A binder at this site has to satisfy mixed chemistry: nonpolar side chains lie beside serine and threonine hydroxyls, exposed backbone and charged residues. Covering the nonpolar parts releases water, but burying a polar group without a partner is costly. The target was a nuclear transport factor 2 family protein from Flavobacterium, and the binder was an antibody Fv.

Target sequence: MKIKTVCADKMILQSISESSVKGNKLSNESAAEFYKSIATIPSTMKFQEKILSYNIQIDGTMAHVWTPYEFYLNDKLSHTGVNTFTLFKEKDSWKIIYLIDTRRK

Starting design: VH: EVQLQQSGAELVKPGASVKLSCTASGFFSKYLLIHWVKQRPEQGLEWIGRILVGYDDIKYDPKFQGKATITADTSSNSAYLQLSSLTSEDTAVYYCSREEGKRPFPYWGQGTLVTVSA VL: DIQMTQSPSSLSASLGGKVTITCKASQDIKNRLAWYQHKPGKGPRLLIHYASTLLPGIPSRFSGSGSGRDYSFSISNLEPEDIATYYCLQSSSGSTFGGGTKLEIK

Modelled complex:
Amino acid sequence: MKIKTVCADKMILQSISESSVKGNKLSNESAAEFYKSIATIPSTMKFQEKILSYNIQIDGTMAHVWTPYEFYLNDKLSHTGVNTFTLFKEKDSWKIIYLIDTRRK
Amino acid sequence: EVQLQQSGAELVKPGASVKLSCTASGFFSKYLLIHWVKQRPEQGLEWIGRILVGYDDIKYDPKFQGKATITADTSSNSAYLQLSSLTSEDTAVYYCSREEGKRPFPYWGQGTLVTVSA
Amino acid sequence: DIQMTQSPSSLSASLGGKVTITCKASQDIKNRLAWYQHKPGKGPRLLIHYASTLLPGIPSRFSGSGSGRDYSFSISNLEPEDIATYYCLQSSSGSTFGGGTKLEIK
């Protein structure tokens, strides 16, 4: 999935991994780490995220988006979960200020 | 700027197992793709397999299926190569390499010598 | 399963000269071909990727060309530091090294 990023400078990113073997873990990533990691994506790997649905709620200049997803590596299912986005409308554009997802195999 | 540090040389007996490590320094990414390569004395390079560390996605060359086991530990930025049922044919230098972007294998570790001797 | 045939297996040349090494793939690898220099006691050094693109810091006397199944690598103006074994690597489907070419200076 190509990320058309309109991300706030101080965007907060978190991820929850769920595993019956390794337990549930919360991780944090800075926006800077996220951008830097995108540049390292190996060209020999095919990454694909299928968004299954969108649930969007808007209150003024705030939006919340709930997207169940399936994630594929080289056409094989890797994990599933839900992305949640909190956005702020700055002038004429919506910017992601907070992202947390879940992932499970 | 990225460096890969490999574990030290191993002297092991036939039939045993050995586990080699490769630790990436510098920027850690969930897209870290680590390859393992074998070179026997007076032989060419052989690709063993690779792991996409943040996704625990592993692929082996068929020749190494059953011989090699590749694992990783994201908390330590490390990948591991375990070799089982060692024979003299496993005596070799084992390299790890990091793939970055569009450049295959741009960063290599210094190599680990494994000597299988009775 | 892609096989790589690299020729020659060894090569002897004079300082200041030029050498050419070839790799032939068993199928089209769409320029996903790299060239490495390997010296004893060190990890291999990537010289060229995507058939013809030099890495930063690699002297222009190294060059690569080719497409489809047929690829070439050349070193011009040979220097003593070029004594090494050279390998091609395809990364179109899995990864496969060529058999290598040992370069000596006579």
């Amino acid at each position: 999935m190509k990320i058309k990023t309109v991300c706030a400078d101080k965007m907060i990113l978190q991820s929850i991994s769920e595993s019956s073997v390794k337990g549930n873990k919360l991780s944090n990533e800075s926006a800077a780490e996220f951008y830097k990691s995108i540049a390292t994506i190996p060209s020999t790997m095919k990454f694909q995220e299928k968004i299954l649905s969108y649930n969007i709620q808007i209150d003024g200049t705030m939006a919340h988006v709930w997207t169940p997803y399936e994630f594929y590596l080289n056409d094989k299912l890797s994990h599933t979960g839900v992305n949640t986005f909190t956005l702020f409308k700055e002038k004429d554009s919506w910017k992601i200020i907070y992202l947390i997802d879940t992932r499970r195999k | 700027e990225v460096q890969l540090q490999q574990s030290g040389a191993e002297l092991v007996k036939p039939g045993a197992s050995v586990k080699l490590s490769c630790t990436a320094s510098g920027f850690f990414s969930k897209y870290l793709l680590i390859h393992w390569v074998k070179q026997r004395p007076e032989q060419g390079l052989e690709w063993i397999g690779r792991i996409l560390v943040g996704y625990d996605d592993i692929k082996y060359d068929p020749k190494f299926q059953g011989k090699a086991t590749i694992t990783a530990d994201t908390s330590s930025n490390s990948a591991y190569l375990q070799l089982s049922s060692l024979t003299s044919e496993d005596t070799a230098v084992y390299y790890c390499s990091r793939e970055e972007g569009k450049r295959p294998f741009p960063y290599w570790g210094q190599g680990t010598l494994v000597t299988v001797s009775a | 399963d892609i096989q790589m045939t690299q020729s020659p297996s060894s090569l002897s040349a004079s300082l200041g000269g030029k050498v050419t090494i070839t790799c032939k793939a068993s199928q089209d690898i769409k320029n996903r071909l790299a060239w490495y220099q390997h010296k004893p006691g060190k990890g291999p050094r990537l010289l060229i990727h995507y058939a013809s693109t030099l890495l930063p810091g690699i002297p222009s006397r190294f060059s690569g060309s080719g497409s489809g199944r047929d690829y070439s690598f050349s070193i011009s103006n040979l220097e003593p530091e070029d004594i090494a074994t050279y390998y091609c690597l395809q990364s179109s489907s899995g990864s496969t090294f060529g058999g290598g070419t040992k370069l000596e200076i006579k």

All structures and binding outcomes here were predictions, with no affinity measurements behind them. The prefixes H: and L: mark the antibody's heavy and light chains, and unprefixed residues belong to the target. Numbering is sequential along each chain.

## Variant 1

With glutamine in place of H:Phe27, proline in place of H:Ser29 and leucine in place of L:Ser91, predicted binding was greatly reduced. H:Phe27 had rested against Glu33, Lys36 and Ser37, while H:Ser29 hydrogen-bonded to Thr40. The variant could not be placed reliably, so disruption of these helix contacts was only a possible cause. The starting sequence remained the working design.

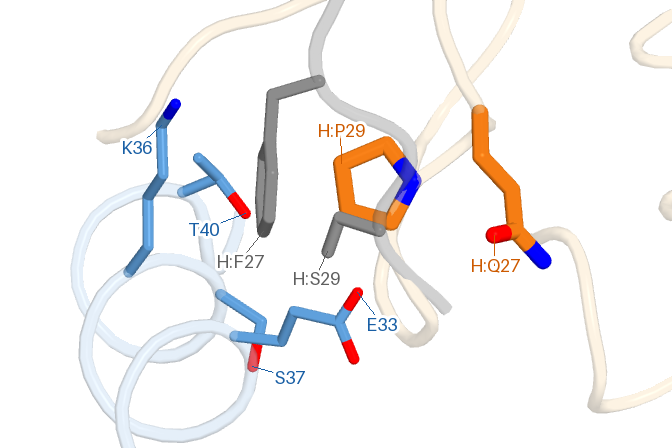
H:Gln27 and H:Pro29 overlaid on the earlier pose near Lys36, Ser37 and Thr40, with old side chains gray, new ones orange and target residues blue. In every panel, a dashed line is a polar contact in that particular model; the text goes by what most predictions agree on, which may be fewer bonds.

## Variant 2

Tryptophan in place of H:Arg50, phenylalanine in place of H:Gly54 and valine in place of L:Leu55 were predicted to boost binding. The tryptophan kept arginine's contact with Met45 and also reached Leu73, plausibly suiting these nonpolar neighbours better than a charge did. H:Phe54 gained packing and a backbone hydrogen bond with Arg103, while L:Val55 stayed off the target. Elsewhere, H:Lys30 formed a salt bridge with Glu29, and H:Tyr55 left Phe47, Phe71 and Leu73. All three replacements entered the working design, sharing the credit.

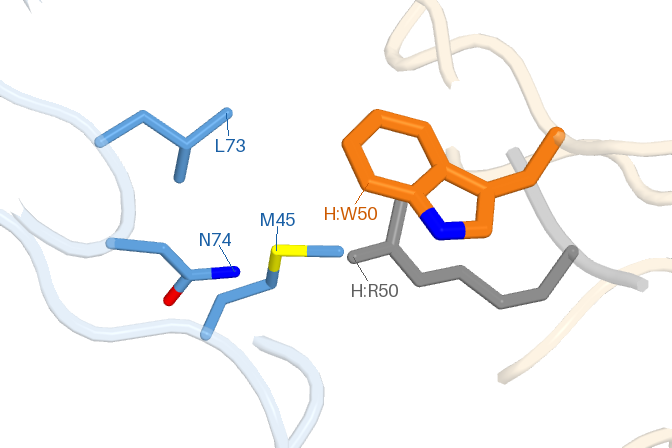
Tryptophan in place of H:Arg50, with Met45, Leu73 and Asn74.

## Variant 3

Asparagine in place of H:Tyr55 and aspartate in place of H:Glu100 sent computed binding sharply down. The tyrosine had lain against His79 and made a backbone hydrogen bond to Lys105, whereas the glutamate only grazed Thr40. Losing the ring was a reasonable suspect, although no dependable bound structure emerged.

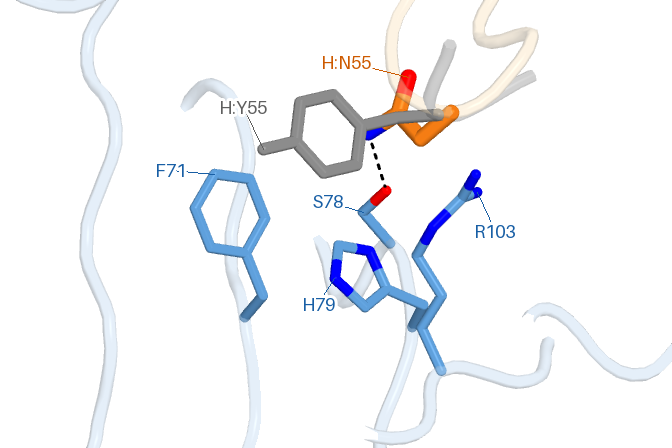
Asparagine in place of H:Tyr55, with Phe71, His79 and Arg103.

## Variant 4

Leucine in place of H:Phe54 and asparagine in place of H:Asp56 were predicted to destabilize the complex severely. They removed the ring beside Arg103 and the charge paired with Lys22. Aromatic faces often suit arginine's flat, charged end, but the variant's position was too uncertain to confirm that explanation.

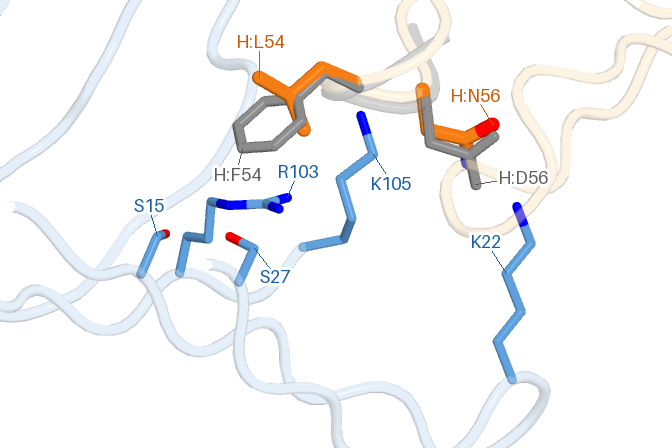
H:Leu54 and H:Asn56 overlaid on the earlier pose near Lys22, Arg103 and Lys105.

## Variant 5

With valine in place of H:Tyr31 and tyrosine in place of H:Leu33, computed binding fell steeply. H:Tyr31 had spanned Ser37, Ile41 and Phe47, and H:Leu33 had covered Pro42 and Met45. Shrinking one may have left a gap and enlarging the other may have caused crowding, though no trustworthy model showed either.

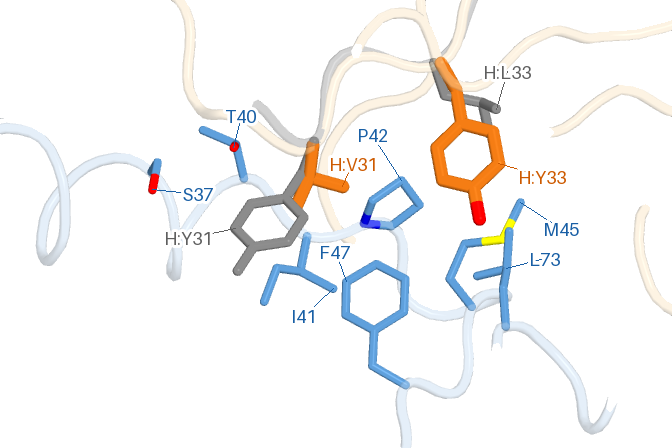
H:Val31 and H:Tyr33 overlaid on the earlier pose near Ile41, Pro42, Met45 and Phe47.

## Variant 6

Asparagine in place of H:Ser29 and aspartate in place of H:Glu100 left predicted binding about unchanged. Asparagine, also small and polar, preserved the hydrogen bond to Thr40, while the aspartate made no lasting contact. Its tolerance here pointed toward the loss of H:Tyr55 as the trouble in variant 3. Neither replacement was kept.

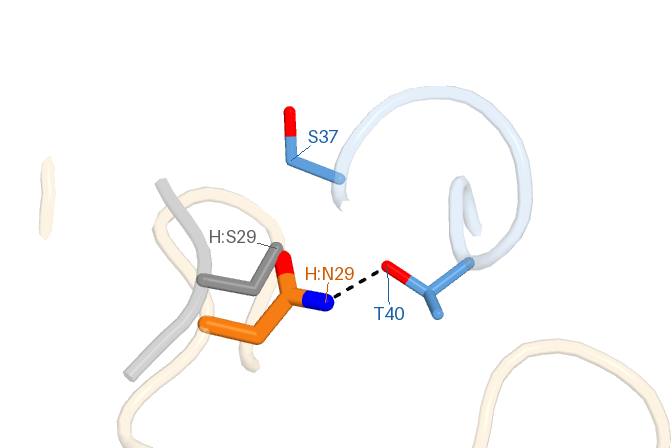
Asparagine in place of H:Ser29, with Ser37 and Thr40.

## Variant 7

With methionine in place of H:Leu52 and tyrosine in place of L:Ser91, predicted binding was improved. Methionine retained Phe47 and exchanged Leu73 for Met45, its flexible chain perhaps fitting this patch better. L:Tyr91, like the serine, only brushed Thr44. Meanwhile, Thr40 gained packing from H:Glu100 and a backbone-to-backbone hydrogen bond with H:Gly101. Both replacements were carried forward, their separate contributions unknown.

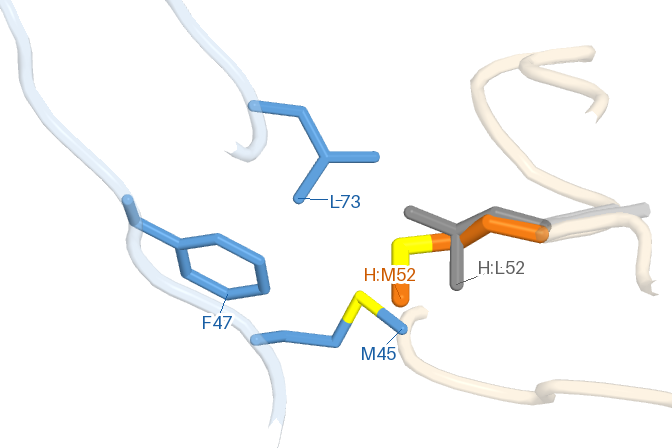
Methionine in place of H:Leu52, with Met45, Phe47 and Leu73.

## Variant 8

Tyrosine in place of H:Ser29, serine in place of H:Trp50 and threonine in place of H:Lys102 were predicted to diminish binding greatly. The bound arrangement was unresolved. Serine probably could not cover Met45 and Leu73 as tryptophan had, and tyrosine may have crowded Thr40. H:Lys102 had scarcely reached Ser43.

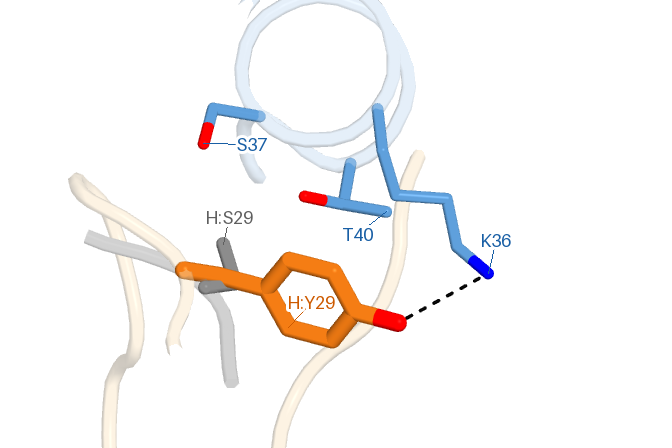
Tyrosine in place of H:Ser29, with Lys36, Ser37 and Thr40.

## Variant 9

Arginine in place of H:Tyr31, with serine in place of both H:Asp56 and H:Gly101, drove computed binding far down. Arginine still reached Ser37 and Phe47 but lost Ile41, bringing charge into a largely nonpolar spot. H:Ser56 gave up the bonds to Lys22 and Lys105, and H:Ser101 lost glycine's backbone pairing with Thr40 and Ser43. New hydrogen bonds from H:Glu99 evidently did not compensate.

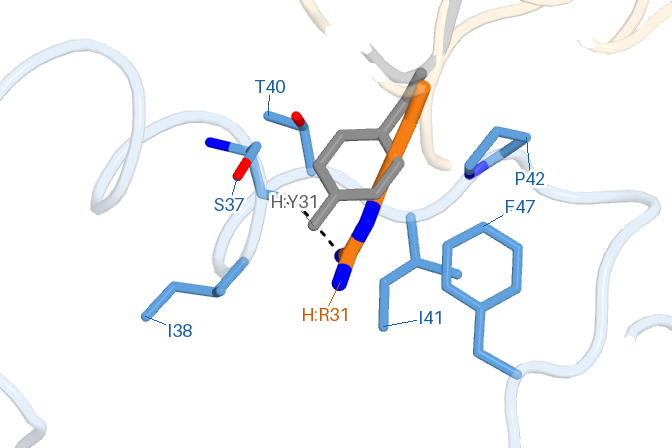
Arginine in place of H:Tyr31, with Ser37, Ile41 and Phe47.

## Variant 10

Glutamine in place of H:Asp57, serine in place of H:Gly101 and threonine in place of L:Tyr91 were predicted to destabilize the complex strongly. H:Asp57 had hydrogen-bonded to Ser78 and formed a salt bridge with Lys105, which neutral glutamine cannot supply. Glycine's close backbone approach may also have suffered, but without a credible placement the cause stayed open.

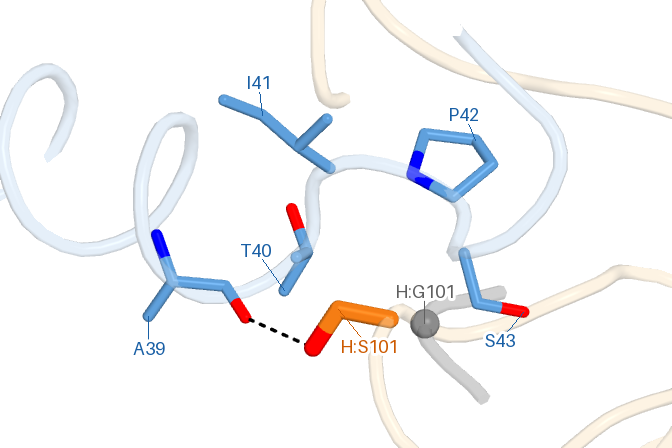
Serine in place of H:Gly101, with Thr40, Pro42 and Ser43.

## Variant 11

With glycine in place of H:Ser29 and isoleucine in place of H:Leu33, predicted binding was reduced. Isoleucine maintained the contacts with Pro42 and Met45, whereas glycine lost the hydrogen bond to Thr40. The missing hydroxyl seemed the likelier cause, although it was not tested alone.

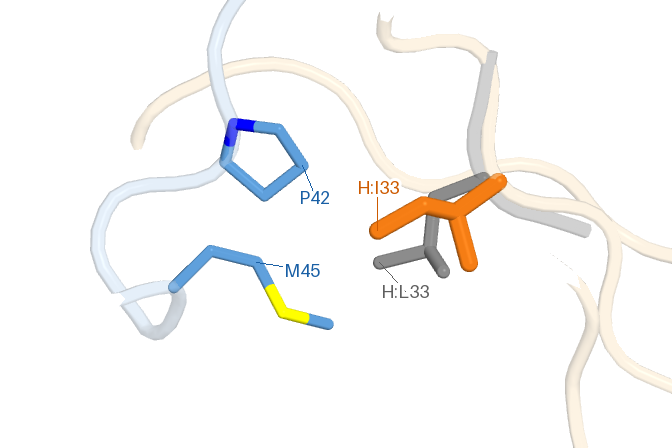
Isoleucine in place of H:Leu33, with Pro42 and Met45.

## Variant 12

Tryptophan in place of H:Met52, glycine in place of H:Asp56 and isoleucine in place of H:Glu100 greatly reduced predicted binding. Tryptophan reached Phe71 and Leu73 but left Phe47, glycine lost touch with the target, and isoleucine still met Thr40. The links from H:Ser29 to Thr40 and H:Lys30 to Glu29 also broke, suggesting that added bulk had shifted the neighbouring loop.

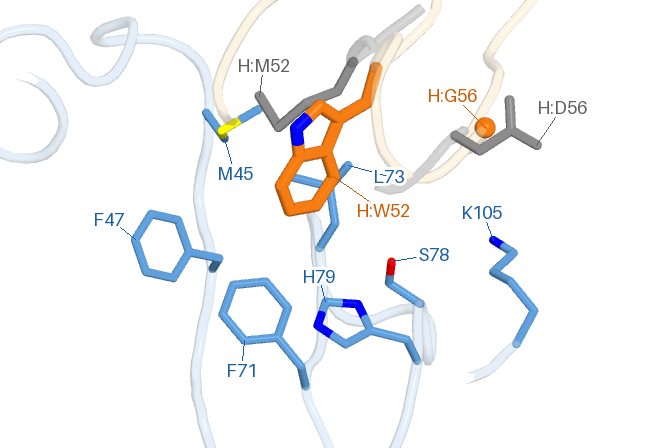
H:Trp52 and H:Gly56, with Met45, Phe47, Phe71, Leu73 and Lys105.

## Variant 13

With glutamate in place of H:Lys102 and tyrosine in place of L:Ser95, computed binding went up. The longer tyrosine hydrogen-bonded to Thr44, where serine had made no stable contact. H:Glu102 remained at the fringe of Ser43, though its reversed charge could have acted at a distance. Both joined the working design.

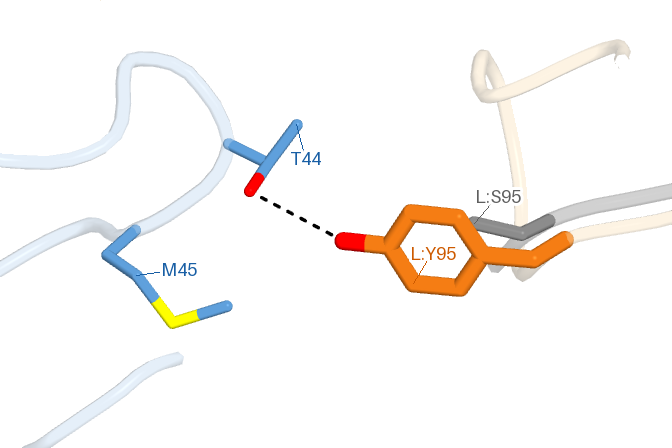
Tyrosine in place of L:Ser95, with Thr44 and Met45.

## Variant 14

Glutamate in place of H:Gly101 and isoleucine in place of L:Tyr95 were predicted to diminish binding sharply. H:Glu101 kept the backbone pairing with Ser43 but lost that with Thr40, and isoleucine, lacking a hydroxyl, forfeited the bond to Thr44. Either loss could have mattered.

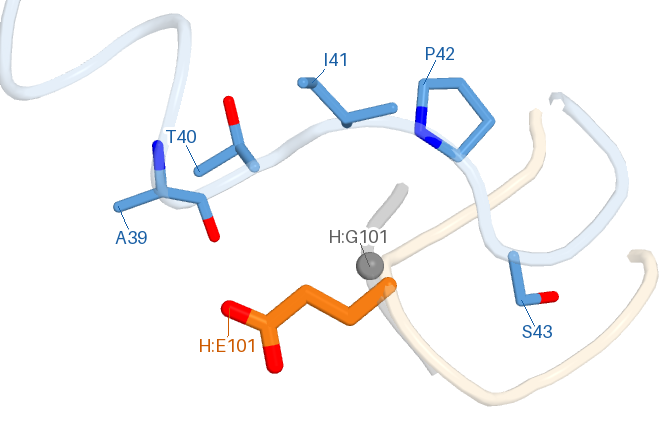
Glutamate in place of H:Gly101, with Thr40, Pro42 and Ser43.

## Variant 15

Arginine in place of H:Lys30 was predicted to stabilize the complex and was retained. Both residues formed a salt bridge with Glu29. Arginine's broader charged group may offer better hydrogen-bond geometry, but the contacts alone did not explain the gain.

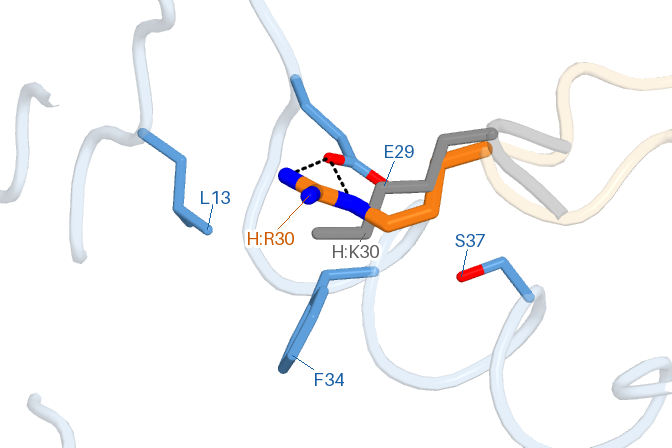
Arginine in place of H:Lys30, with Glu29, Phe34 and Ser37.

## Variant 16

With glycine in place of H:Asp56, histidine in place of H:Arg103 and leucine in place of H:Pro106, computed binding held roughly steady. The latter two positions had no persistent target contact before or after. Glycine surrendered the salt bridge with Lys22 and the backbone hydrogen bond to Lys105. The working design stayed as it was.

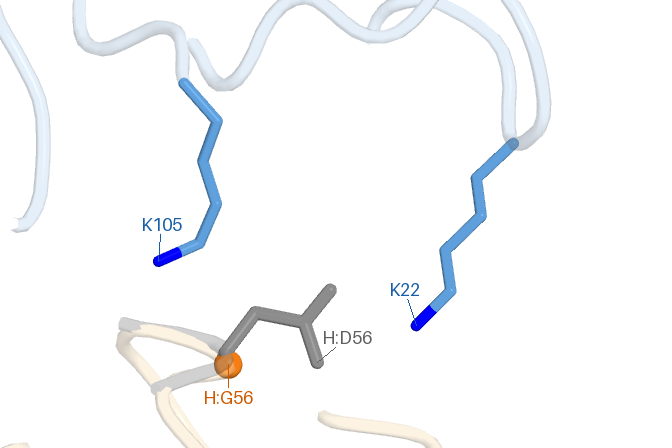
Glycine in place of H:Asp56, with Lys22 and Lys105.

## Variant 17

Glycine in place of H:Asp56, on its own, left predicted binding essentially unchanged and was not adopted. The same bonds disappeared, perhaps cheaply because water can solvate these lysines instead. This suggested that the accompanying replacements had driven the losses in variants 4, 9 and 12.

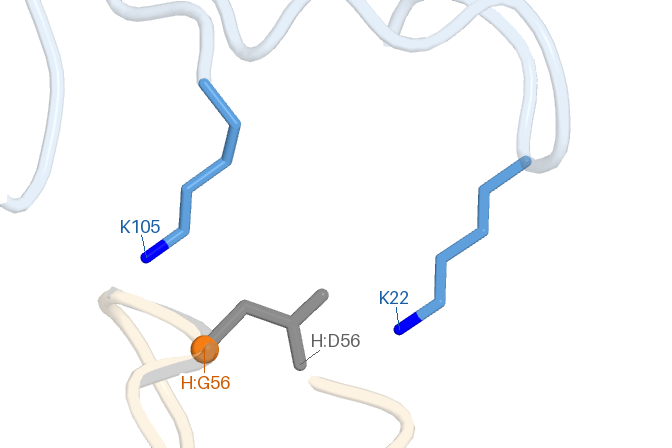
Glycine in place of H:Asp56, shown with Lys22 and Lys105.

## The resulting design

Variant 15 was the best overall, with predicted binding greatly improved over the start. It carried H:Arg30, H:Trp50, H:Met52, H:Phe54, H:Glu102, L:Val55, L:Tyr91 and L:Tyr95.

Final sequence: VH: EVQLQQSGAELVKPGASVKLSCTASGFFSRYLLIHWVKQRPEQGLEWIGWIMVFYDDIKYDPKFQGKATITADTSSNSAYLQLSSLTSEDTAVYYCSREEGERPFPYWGQGTLVTVSA VL: DIQMTQSPSSLSASLGGKVTITCKASQDIKNRLAWYQHKPGKGPRLLIHYASTLVPGIPSRFSGSGSGRDYSFSISNLEPEDIATYYCLQYSSGYTFGGGTKLEIK

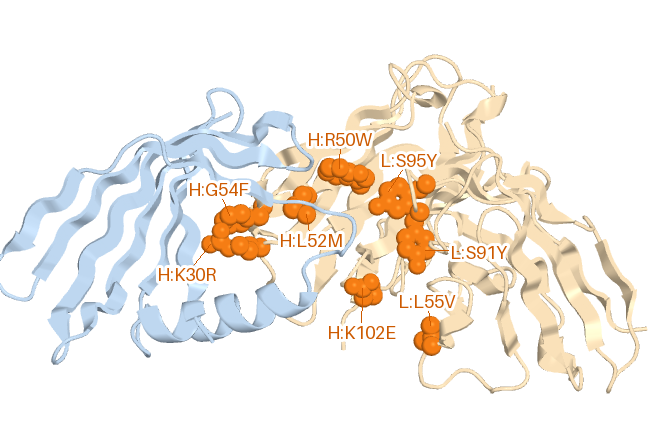
The final complex, with the target pale blue, the binder pale orange and side chains that differ from the start as orange spheres.

The predictions favored nonpolar and aromatic cover for Ile41, Pro42, Met45, Phe47 and Leu73, supplied by H:Tyr31, H:Leu33, H:Trp50 and H:Met52, with the rings of H:Phe54 and H:Tyr55 against Arg103 and His79. Around this patch they favored arginine at H:30 facing Glu29, a small polar residue at H:29 for Thr40, aspartate at H:57 for Ser78 and Lys105, and tyrosine at L:95 for Thr44. Glycine at H:101 appeared best suited to backbone pairing with Thr40 and Ser43, whereas the salt bridge from H:Asp56 was dispensable.

They argued against adding a side chain at H:101, great bulk at H:29 or H:52, and removing the aromatic rings from the interface. Because most replacements came in groups, these individual preferences remain inferences.